# Reading a nanobody interface on Veg protein

A lone phenylalanine, the only aromatic residue at this site on Veg protein, sits on a strand just ahead of an acidic tail. Helices bearing both charged and aliphatic side chains make up much of the remaining surface. Our binder is a 126-residue nanobody, numbered sequentially rather than by an antibody convention. All structures and changes in binding here come from computation, not experiment.

Target sequence: MAKSILEIKQELEGRVGQRVLVTAQAGRKRVAKHHGVLSKTYPAIFVVHVNEGQGQISRISYSYTDLLTQNISIDFEDEEAQA

Starting nanobody: QVQLVESGGGSVQAGGSLRLSCAASGNTSILGTMGWFRQAPGKEREGVAALSRRTGSTYYADSVKGRFTVSLDNAKNTVYLQMNSLKPEDTALYYCAAGLLNLLRSMVRSGRPNYWGQGTQVTVSA

Folding the sequences together gives this model.
Amino acid sequence: MAKSILEIKQELEGRVGQRVLVTAQAGRKRVAKHHGVLSKTYPAIFVVHVNEGQGQISRISYSYTDLLTQNISIDFEDEEAQA
Amino acid sequence: QVQLVESGGGSVQAGGSLRLSCAASGNTSILGTMGWFRQAPGKEREGVAALSRRTGSTYYADSVKGRFTVSLDNAKNTVYLQMNSLKPEDTALYYCAAGLLNLLRSMVRSGRPNYWGQGTQVTVSA
Repeated sequence: MAKSILEIKQELEGRVGQRVLVTAQAGRKRVAKHHGVLSKTYPAIFVVHVNEGQGQISRISYSYTDLLTQNISIDFEDEEAQA
Repeated sequence: QVQLVESGGGSVQAGGSLRLSCAASGNTSILGTMGWFRQAPGKEREGVAALSRRTGSTYYADSVKGRFTVSLDNAKNTVYLQMNSLKPEDTALYYCAAGLLNLLRSMVRSGRPNYWGQGTQVTVSA
């Protein structure tokens, strides 16, 4: 667990500034999808700047543990698959 | 916590086909990407193909695109590499690999996966 969290943190640190899609559970069979930019990493969490539309920018924090347990997922938009 | 075991390697003549299998065991639910690397004698290990477990999307090295296909059987936690139109330059030790994040292009081009198998030999004779 701790080694995997450190590995995730290190991978995210190298990708600060990249465009991401974060998919998170929103309860009651709901899924929230947020397009944003990975803006910063901290020891236990990372922050994504999300364009809410109409010029509104939100900062949303997520834990590395939530990535590891798949309560959230993160996709890097520059990591597109080949056709 | 995760173990990867390859099988299906062997010898084949140029133009032939082989299918490699990689069975994942342990805490496999944390894996986001699975893929294949290879290392020929005297050369650096290189990424061959990767597949996202979340989306099913794939990415291939240019040298194998059109000839190799990576696929996943979720029920068996097994990823496959179907290798067609094999060439002598495909001779290598092939490794299954897995990553925690969904990084297809980076895994193949410059990735450092979190988990490795022990490898299976593929030999393609002229």

In the starting model, the binder's CDR1 meets target Leu68 and Gln70, while its CDR2 reaches Ser73, Asp75 and Gln82. Its CDR3 spans the helix from Ser4 to Arg15 and extends to Asp75, Phe76 and Glu79. Each candidate is made from, and compared with, the best design so far, called the incumbent. Mutations are always in the binder.

## p.Asn102Asp

Problem: What follows when p.Asn102Asp turns a CDR3 amide into an acid?

Solution: The mutation is predicted to be damaging, and the starting design stays. Asn102 hydrogen-bonds to target Asp75, whereas the candidate cannot be placed reliably on the target. Aspartate keeps the shape but cannot donate a hydrogen bond, and probably repels Asp75.

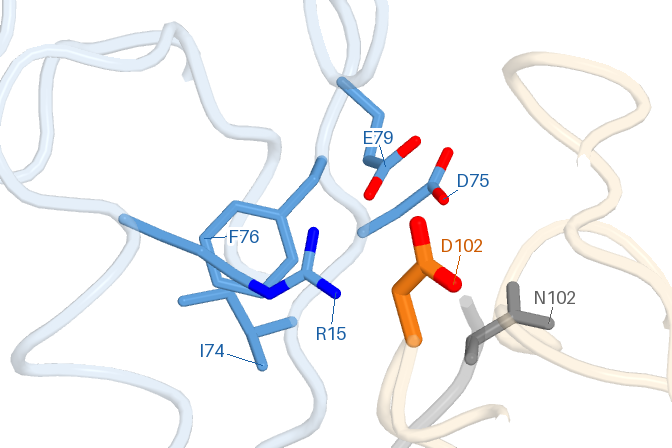
Close-up of p.Asn102Asp with target Asp75, Phe76 and Glu79, showing the old side chain in gray, the new in orange and target residues in blue. The close-ups each come from a single predicted structure, whose polar contacts are dashed; only those that persist from model to model count as bonds in the text.

## p.Ser57Ala

Problem: Does removing a CDR2 hydroxyl with p.Ser57Ala matter?

Solution: It is predicted to boost binding, and this candidate becomes the incumbent. Serine and alanine both merely graze target Ala81, so the local contacts do not explain the gain. Elsewhere, binder Leu101 picks up contact with target Ile8.

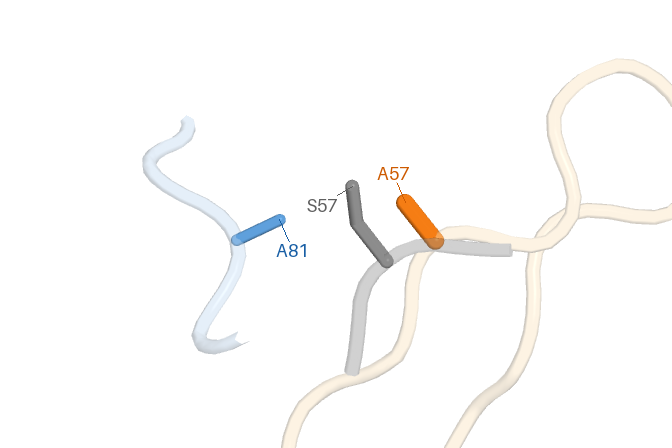
The p.Ser57Ala mutation with target Ala81.

## p.Leu101Ala

Problem: How does the complex respond when p.Leu101Ala shortens a CDR3 side chain?

Solution: Predicted affinity is far lower, so leucine stays. Leu101 rests against target Ile8 and Glu11, and with alanine no dependable binding arrangement emerges. A methyl group presumably covers too little of the helix's nonpolar surface.

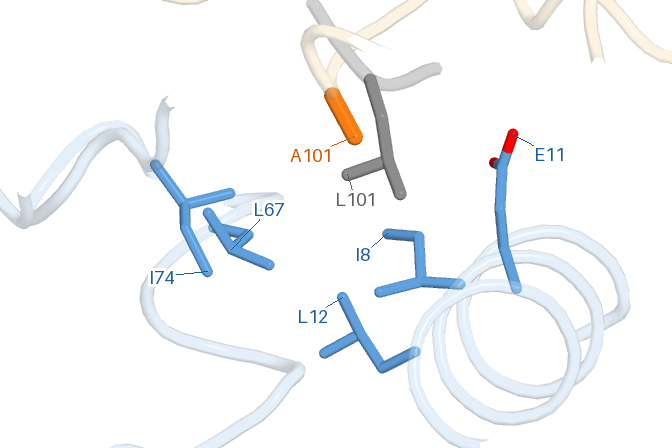
Position 101 in p.Leu101Ala, with target Ile8, Glu11 and Leu12.

## p.Leu104Asp

Problem: What does p.Leu104Asp do by placing a negative charge in CDR3?

Solution: It is predicted to destabilize the complex severely and is dropped. Leu104 only brushes target Glu79 and Ala81, yet the candidate's placement becomes uncertain. A carboxylate beside the acidic tail may be repelled, or the loop may need leucine to hold its shape.

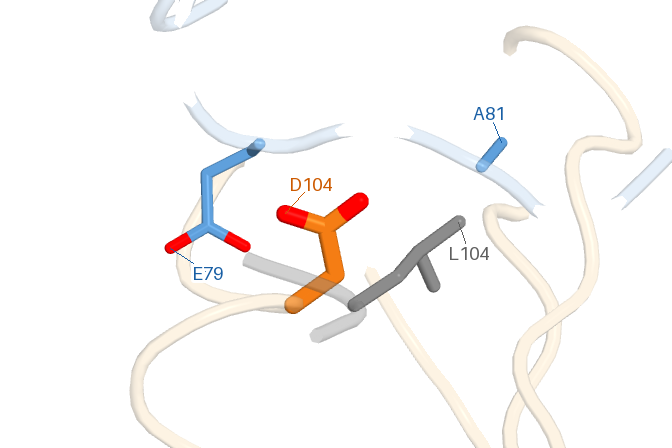
The p.Leu104Asp variant laid onto the earlier design's pose, with target Glu79 and Ala81.

## p.Leu104Glu

Problem: With p.Leu104Glu, the acid is one methylene longer. How does it compare with leucine?

Solution: This candidate ranks far worse, leaving the incumbent unchanged. Leucine's light touch on target Glu79 and Ala81 again gives way to an unreliable model. Extra reach apparently does not offset introducing a charge or losing the hydrophobic side chain.

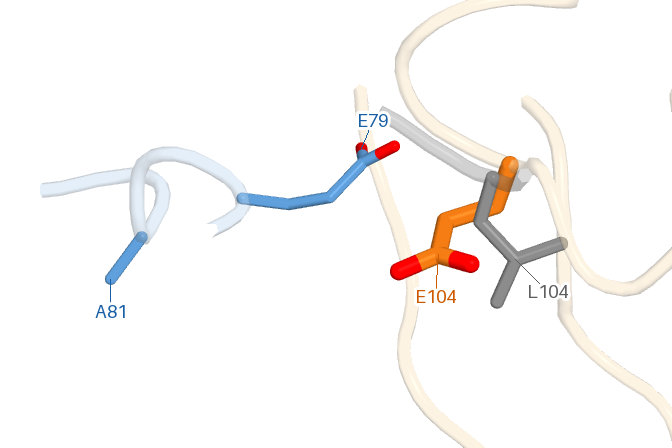
Close-up of p.Leu104Glu with target Glu79 and Ala81.

## p.Ser106Tyr

Problem: In CDR3, p.Ser106Tyr keeps a hydroxyl but mounts it on a ring. What is the effect?

Solution: The mutation is predicted to diminish binding sharply, and serine is retained. Ser106 hydrogen-bonds to target Arg15 and Glu79, and its backbone also bonds to Glu79. The tyrosine candidate has no trustworthy placement. Its hydroxyl lies much farther from the backbone, probably too far for this compact network.

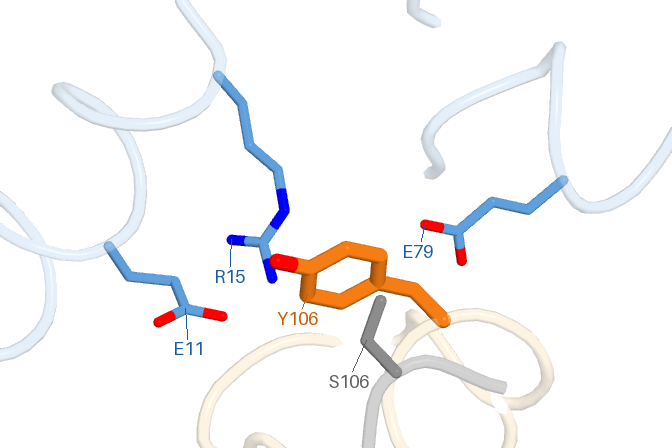
The p.Ser106Tyr mutation with target Glu11, Arg15 and Glu79.

## p.Arg105Tyr

Problem: What happens when p.Arg105Tyr exchanges a CDR3 cation for an aromatic ring?

Solution: Predicted affinity is lower, so arginine stays. Arg105 bonds to target Glu79 through its backbone, which tyrosine could also do in principle, yet the new complex is poorly defined. One plausible cause is the loss of positive charge near the acidic tail.

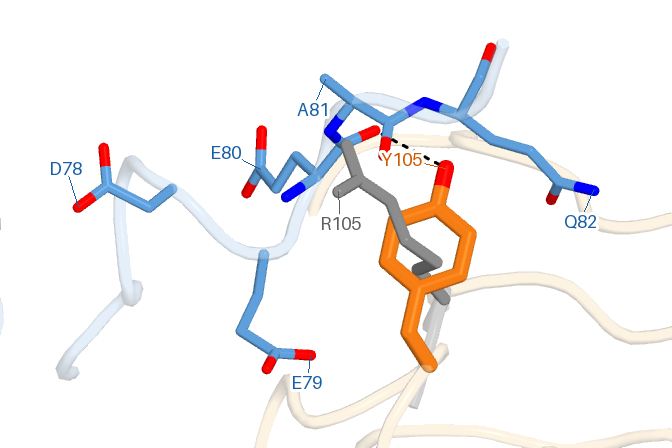
Position 105 in p.Arg105Tyr, with target Asp78, Glu79 and Glu80.

## p.Thr58Val

Problem: How does p.Thr58Val, which swaps a hydroxyl for a methyl in CDR2, fare?

Solution: It is predicted to be tolerated, ranking about the same, and the incumbent stands. Thr58 only skims target Ala81, Gln82 and Ala83, while Val58 makes a backbone-to-backbone hydrogen bond with Gln82. The starting design makes that bond with threonine, so it seems indifferent to which of these branched side chains is present.

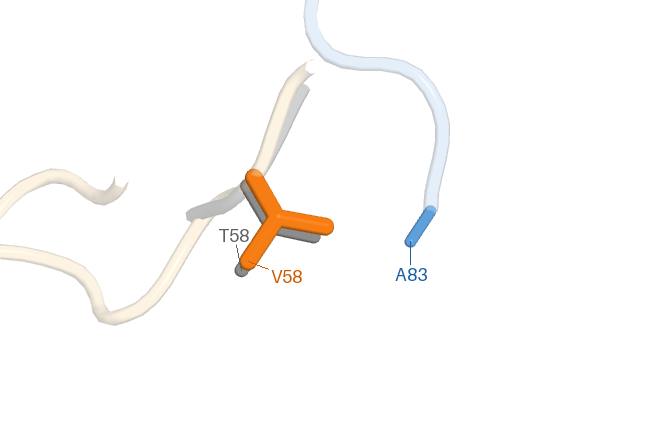
Close-up of p.Thr58Val with target Ala83.

## p.Gly99Lys

Problem: What comes of adding a long, basic side chain early in CDR3 with p.Gly99Lys?

Solution: The mutation is predicted to stabilize the complex and is carried forward. Gly99 has no lasting contact with the target, whereas Lys99 forms a salt bridge with target Glu11. Binder Asn114 also comes to rest against target Glu7. Lysine likely supplies the reach and charge that this acidic helix face can use.

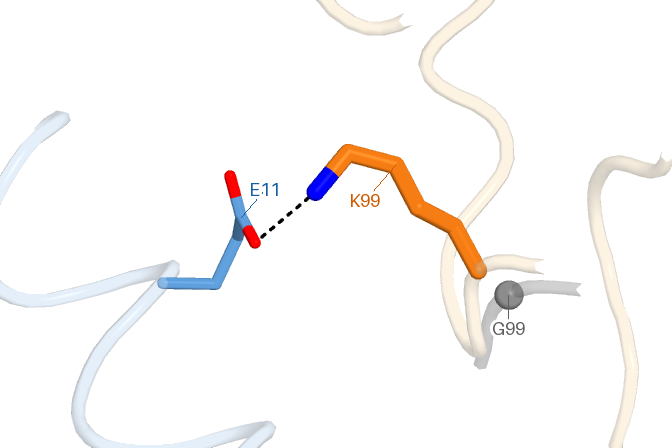
The p.Gly99Lys mutation with target Glu11.

## p.Leu101Met

Problem: How does an unbranched hydrophobic side chain, introduced by p.Leu101Met, perform in CDR3?

Solution: It ranks worse and is set aside. In the present incumbent Leu101 lies against target Glu11, and methionine keeps that contact while adding Leu12. The contacts alone do not explain the decline, though ordering a flexible chain may cost more than the added contact returns.

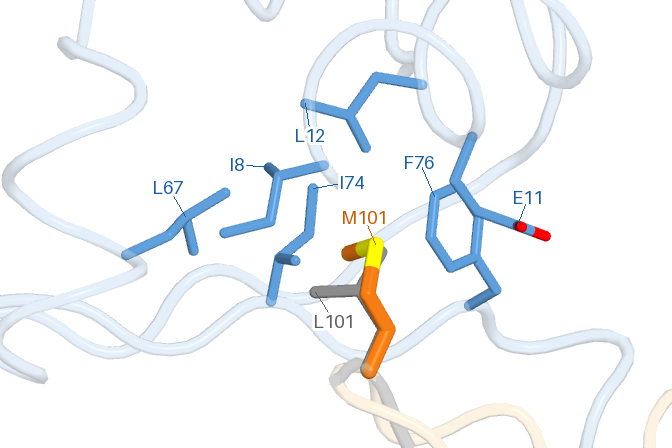
Position 101 in p.Leu101Met, with target Ile8, Glu11 and Leu12.

## p.Leu101Phe

Problem: What if p.Leu101Phe puts an aromatic ring at the same position?

Solution: Predicted affinity is far higher, and we have a new incumbent. Where leucine meets target Glu11, Phe101 also reaches Ile8, Leu12, Leu67, Ile74 and Phe76. A broad, rigid ring appears to fill this hydrophobic pocket between helices and strand as alanine, leucine and methionine do not.

The surrounding interface shifts too. Binder Ser52 and Thr55 gain hydrogen bonds to target Glu80, with Thr55 also pressing against it. Binder Leu100 loses contact with target Ser4, Asn102 its hydrogen bond to Asp75, and Asn114 its contact with Glu7.

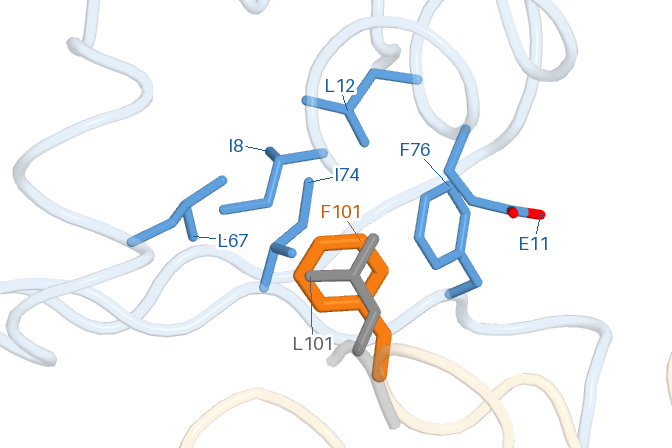
Close-up of p.Leu101Phe with target Ile8, Glu11, Leu12, Leu67, Ile74 and Phe76.

## p.Leu104Arg

Problem: What does a positive charge do at CDR3 position 104, as in p.Leu104Arg?

Solution: It is predicted to be severely damaging, so leucine remains. Leu104 now bonds to target Glu79 through its backbone, while the arginine candidate finds no reliable orientation. Since both charge signs fare badly, repulsion by the tail cannot be the whole story. The loop more likely depends on an uncharged, hydrophobic residue here.

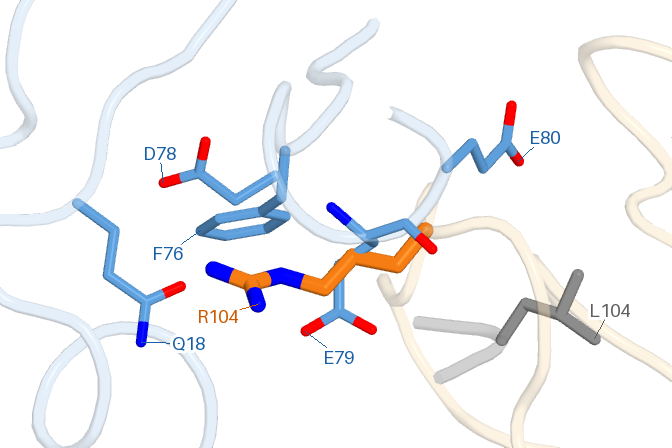
The p.Leu104Arg variant laid onto the earlier design's pose, with target Asp78, Glu79 and Glu80.

## p.Leu103Phe

Problem: How does p.Leu103Phe, enlarging another CDR3 leucine into a ring, affect the design?

Solution: It is predicted to diminish binding and is not kept. Both side chains lie against target Glu11, Arg15, Phe76 and Glu79, so the contacts offer no clear cause. The ring finds no new partner and may simply fit this largely charged surface less comfortably.

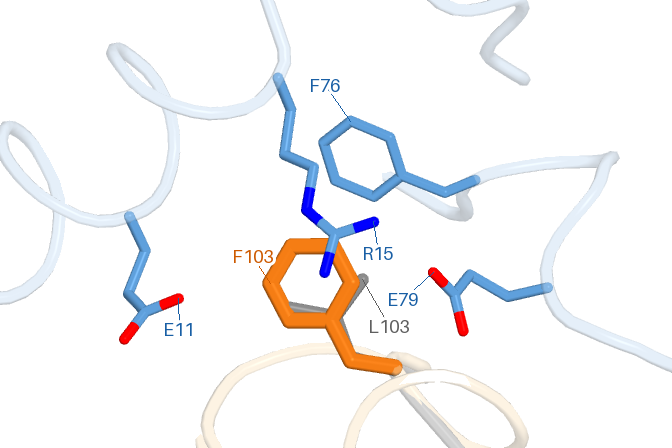
The p.Leu103Phe mutation with target Glu11, Arg15, Phe76 and Glu79.

## p.Ile30Val and p.Thr55Ser

Problem: What results from trimming one carbon each from CDR1 and CDR2, with p.Ile30Val and p.Thr55Ser?

Solution: The pair is predicted to be advantageous, and both mutations enter the incumbent. Val30 keeps isoleucine's nonpolar contacts with target Ile8 and Leu68. Ser55 keeps threonine's hydrogen bond to target Glu80 but no longer presses against it, while binder Asn102 gains contact with Glu80. Smaller side chains may let the loops settle, but neither mutation can be credited alone.

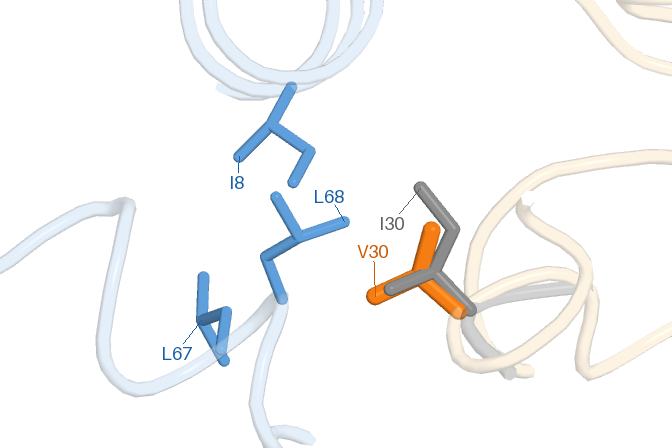
Close-up of p.Ile30Val with target Ile8, Leu67 and Leu68.

## p.Leu104Tyr

Problem: How does a neutral aromatic residue, placed in CDR3 by p.Leu104Tyr, compare with leucine?

Solution: The candidate ranks worse, and the incumbent holds. In place of leucine's backbone bond to target Glu79, Tyr104 leans on that residue and hydrogen-bonds to its backbone. Binder Arg105 also gains a bond to that backbone. However, binder Ser52, Ala57 and Asn102 lose their interactions with target Glu80, which may outweigh the gains. Tyrosine at least preserves a defined complex, consistent with a preference for hydrophobic character here.

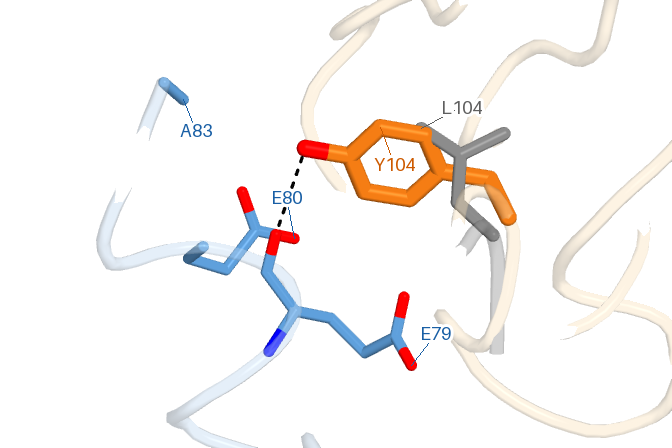
Position 104 in p.Leu104Tyr, with target Glu79, Glu80 and Ala83.

## p.Phe101Asn

Problem: What follows when p.Phe101Asn replaces the CDR3 ring with a small amide?

Solution: It is predicted to destabilize the complex greatly, so phenylalanine stays. Phe101 nestles among target Ile8, Glu11, Leu12, Leu67, Ile74 and Phe76, whereas the asparagine candidate cannot be positioned with confidence. The amide probably underfills the pocket and finds few polar partners there.

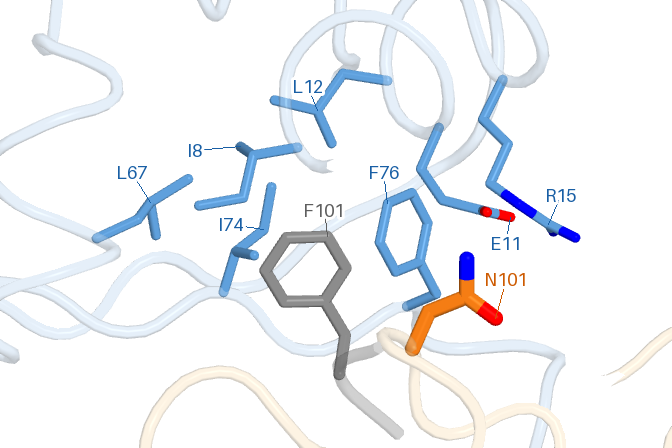
The p.Phe101Asn variant laid onto the earlier design's pose, with target Ile8, Leu12, Leu67, Ile74 and Phe76.

## The resulting complex

The best design overall carries p.Ile30Val, p.Thr55Ser, p.Ser57Ala, p.Gly99Lys and p.Leu101Phe. It ranks far better than the start, and its interface is predicted with confidence.

Final nanobody: QVQLVESGGGSVQAGGSLRLSCAASGNTSVLGTMGWFRQAPGKEREGVAALSRRSGATYYADSVKGRFTVSLDNAKNTVYLQMNSLKPEDTALYYCAAKLFNLLRSMVRSGRPNYWGQGTQVTVSA

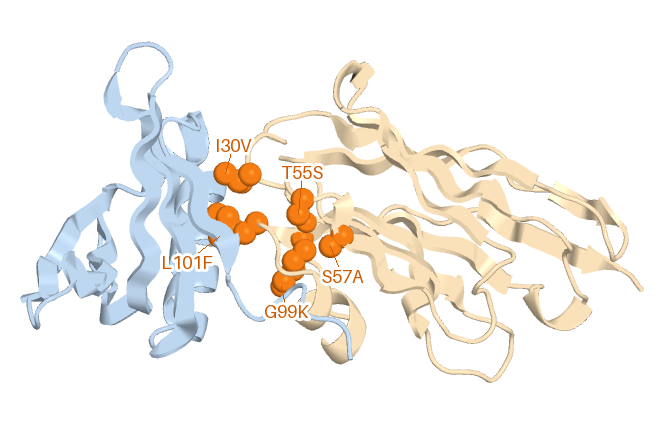
The whole final complex, with the target in pale blue, the binder in pale orange and side chains that differ from the start as orange spheres.

## What Veg protein wants from a binder

Above all, the predictions favor a rigid, hydrophobic ring at binder position 101, filling the pocket around target Ile8, Leu12, Leu67, Ile74 and Phe76. Beside it, they favor lysine at 99 to pair with target Glu11, and leucine over phenylalanine at 103.

Along the target's acidic strand and tail, the modelled interface relies on hydrogen-bond donors. Binder Ser106 links Arg15 and Glu79, the backbones of Leu104 and Arg105 hold Glu79, and Ser52, Ser55 and Asn102 engage Glu80. Binder Arg54 pairs with Asp75. At the edges, the predictions favor alanine at 57 and, as a pair, Val30 with Ser55, while position 58 accepts threonine or valine.

The predictions argue against small, polar or flexible replacements at 101, an acid at 102, either charge at 104, and tyrosine at 104, 105 or 106. Extra bulk is favored where a pocket can receive it, and compact hydrogen-bonding groups where the acidic tail runs close.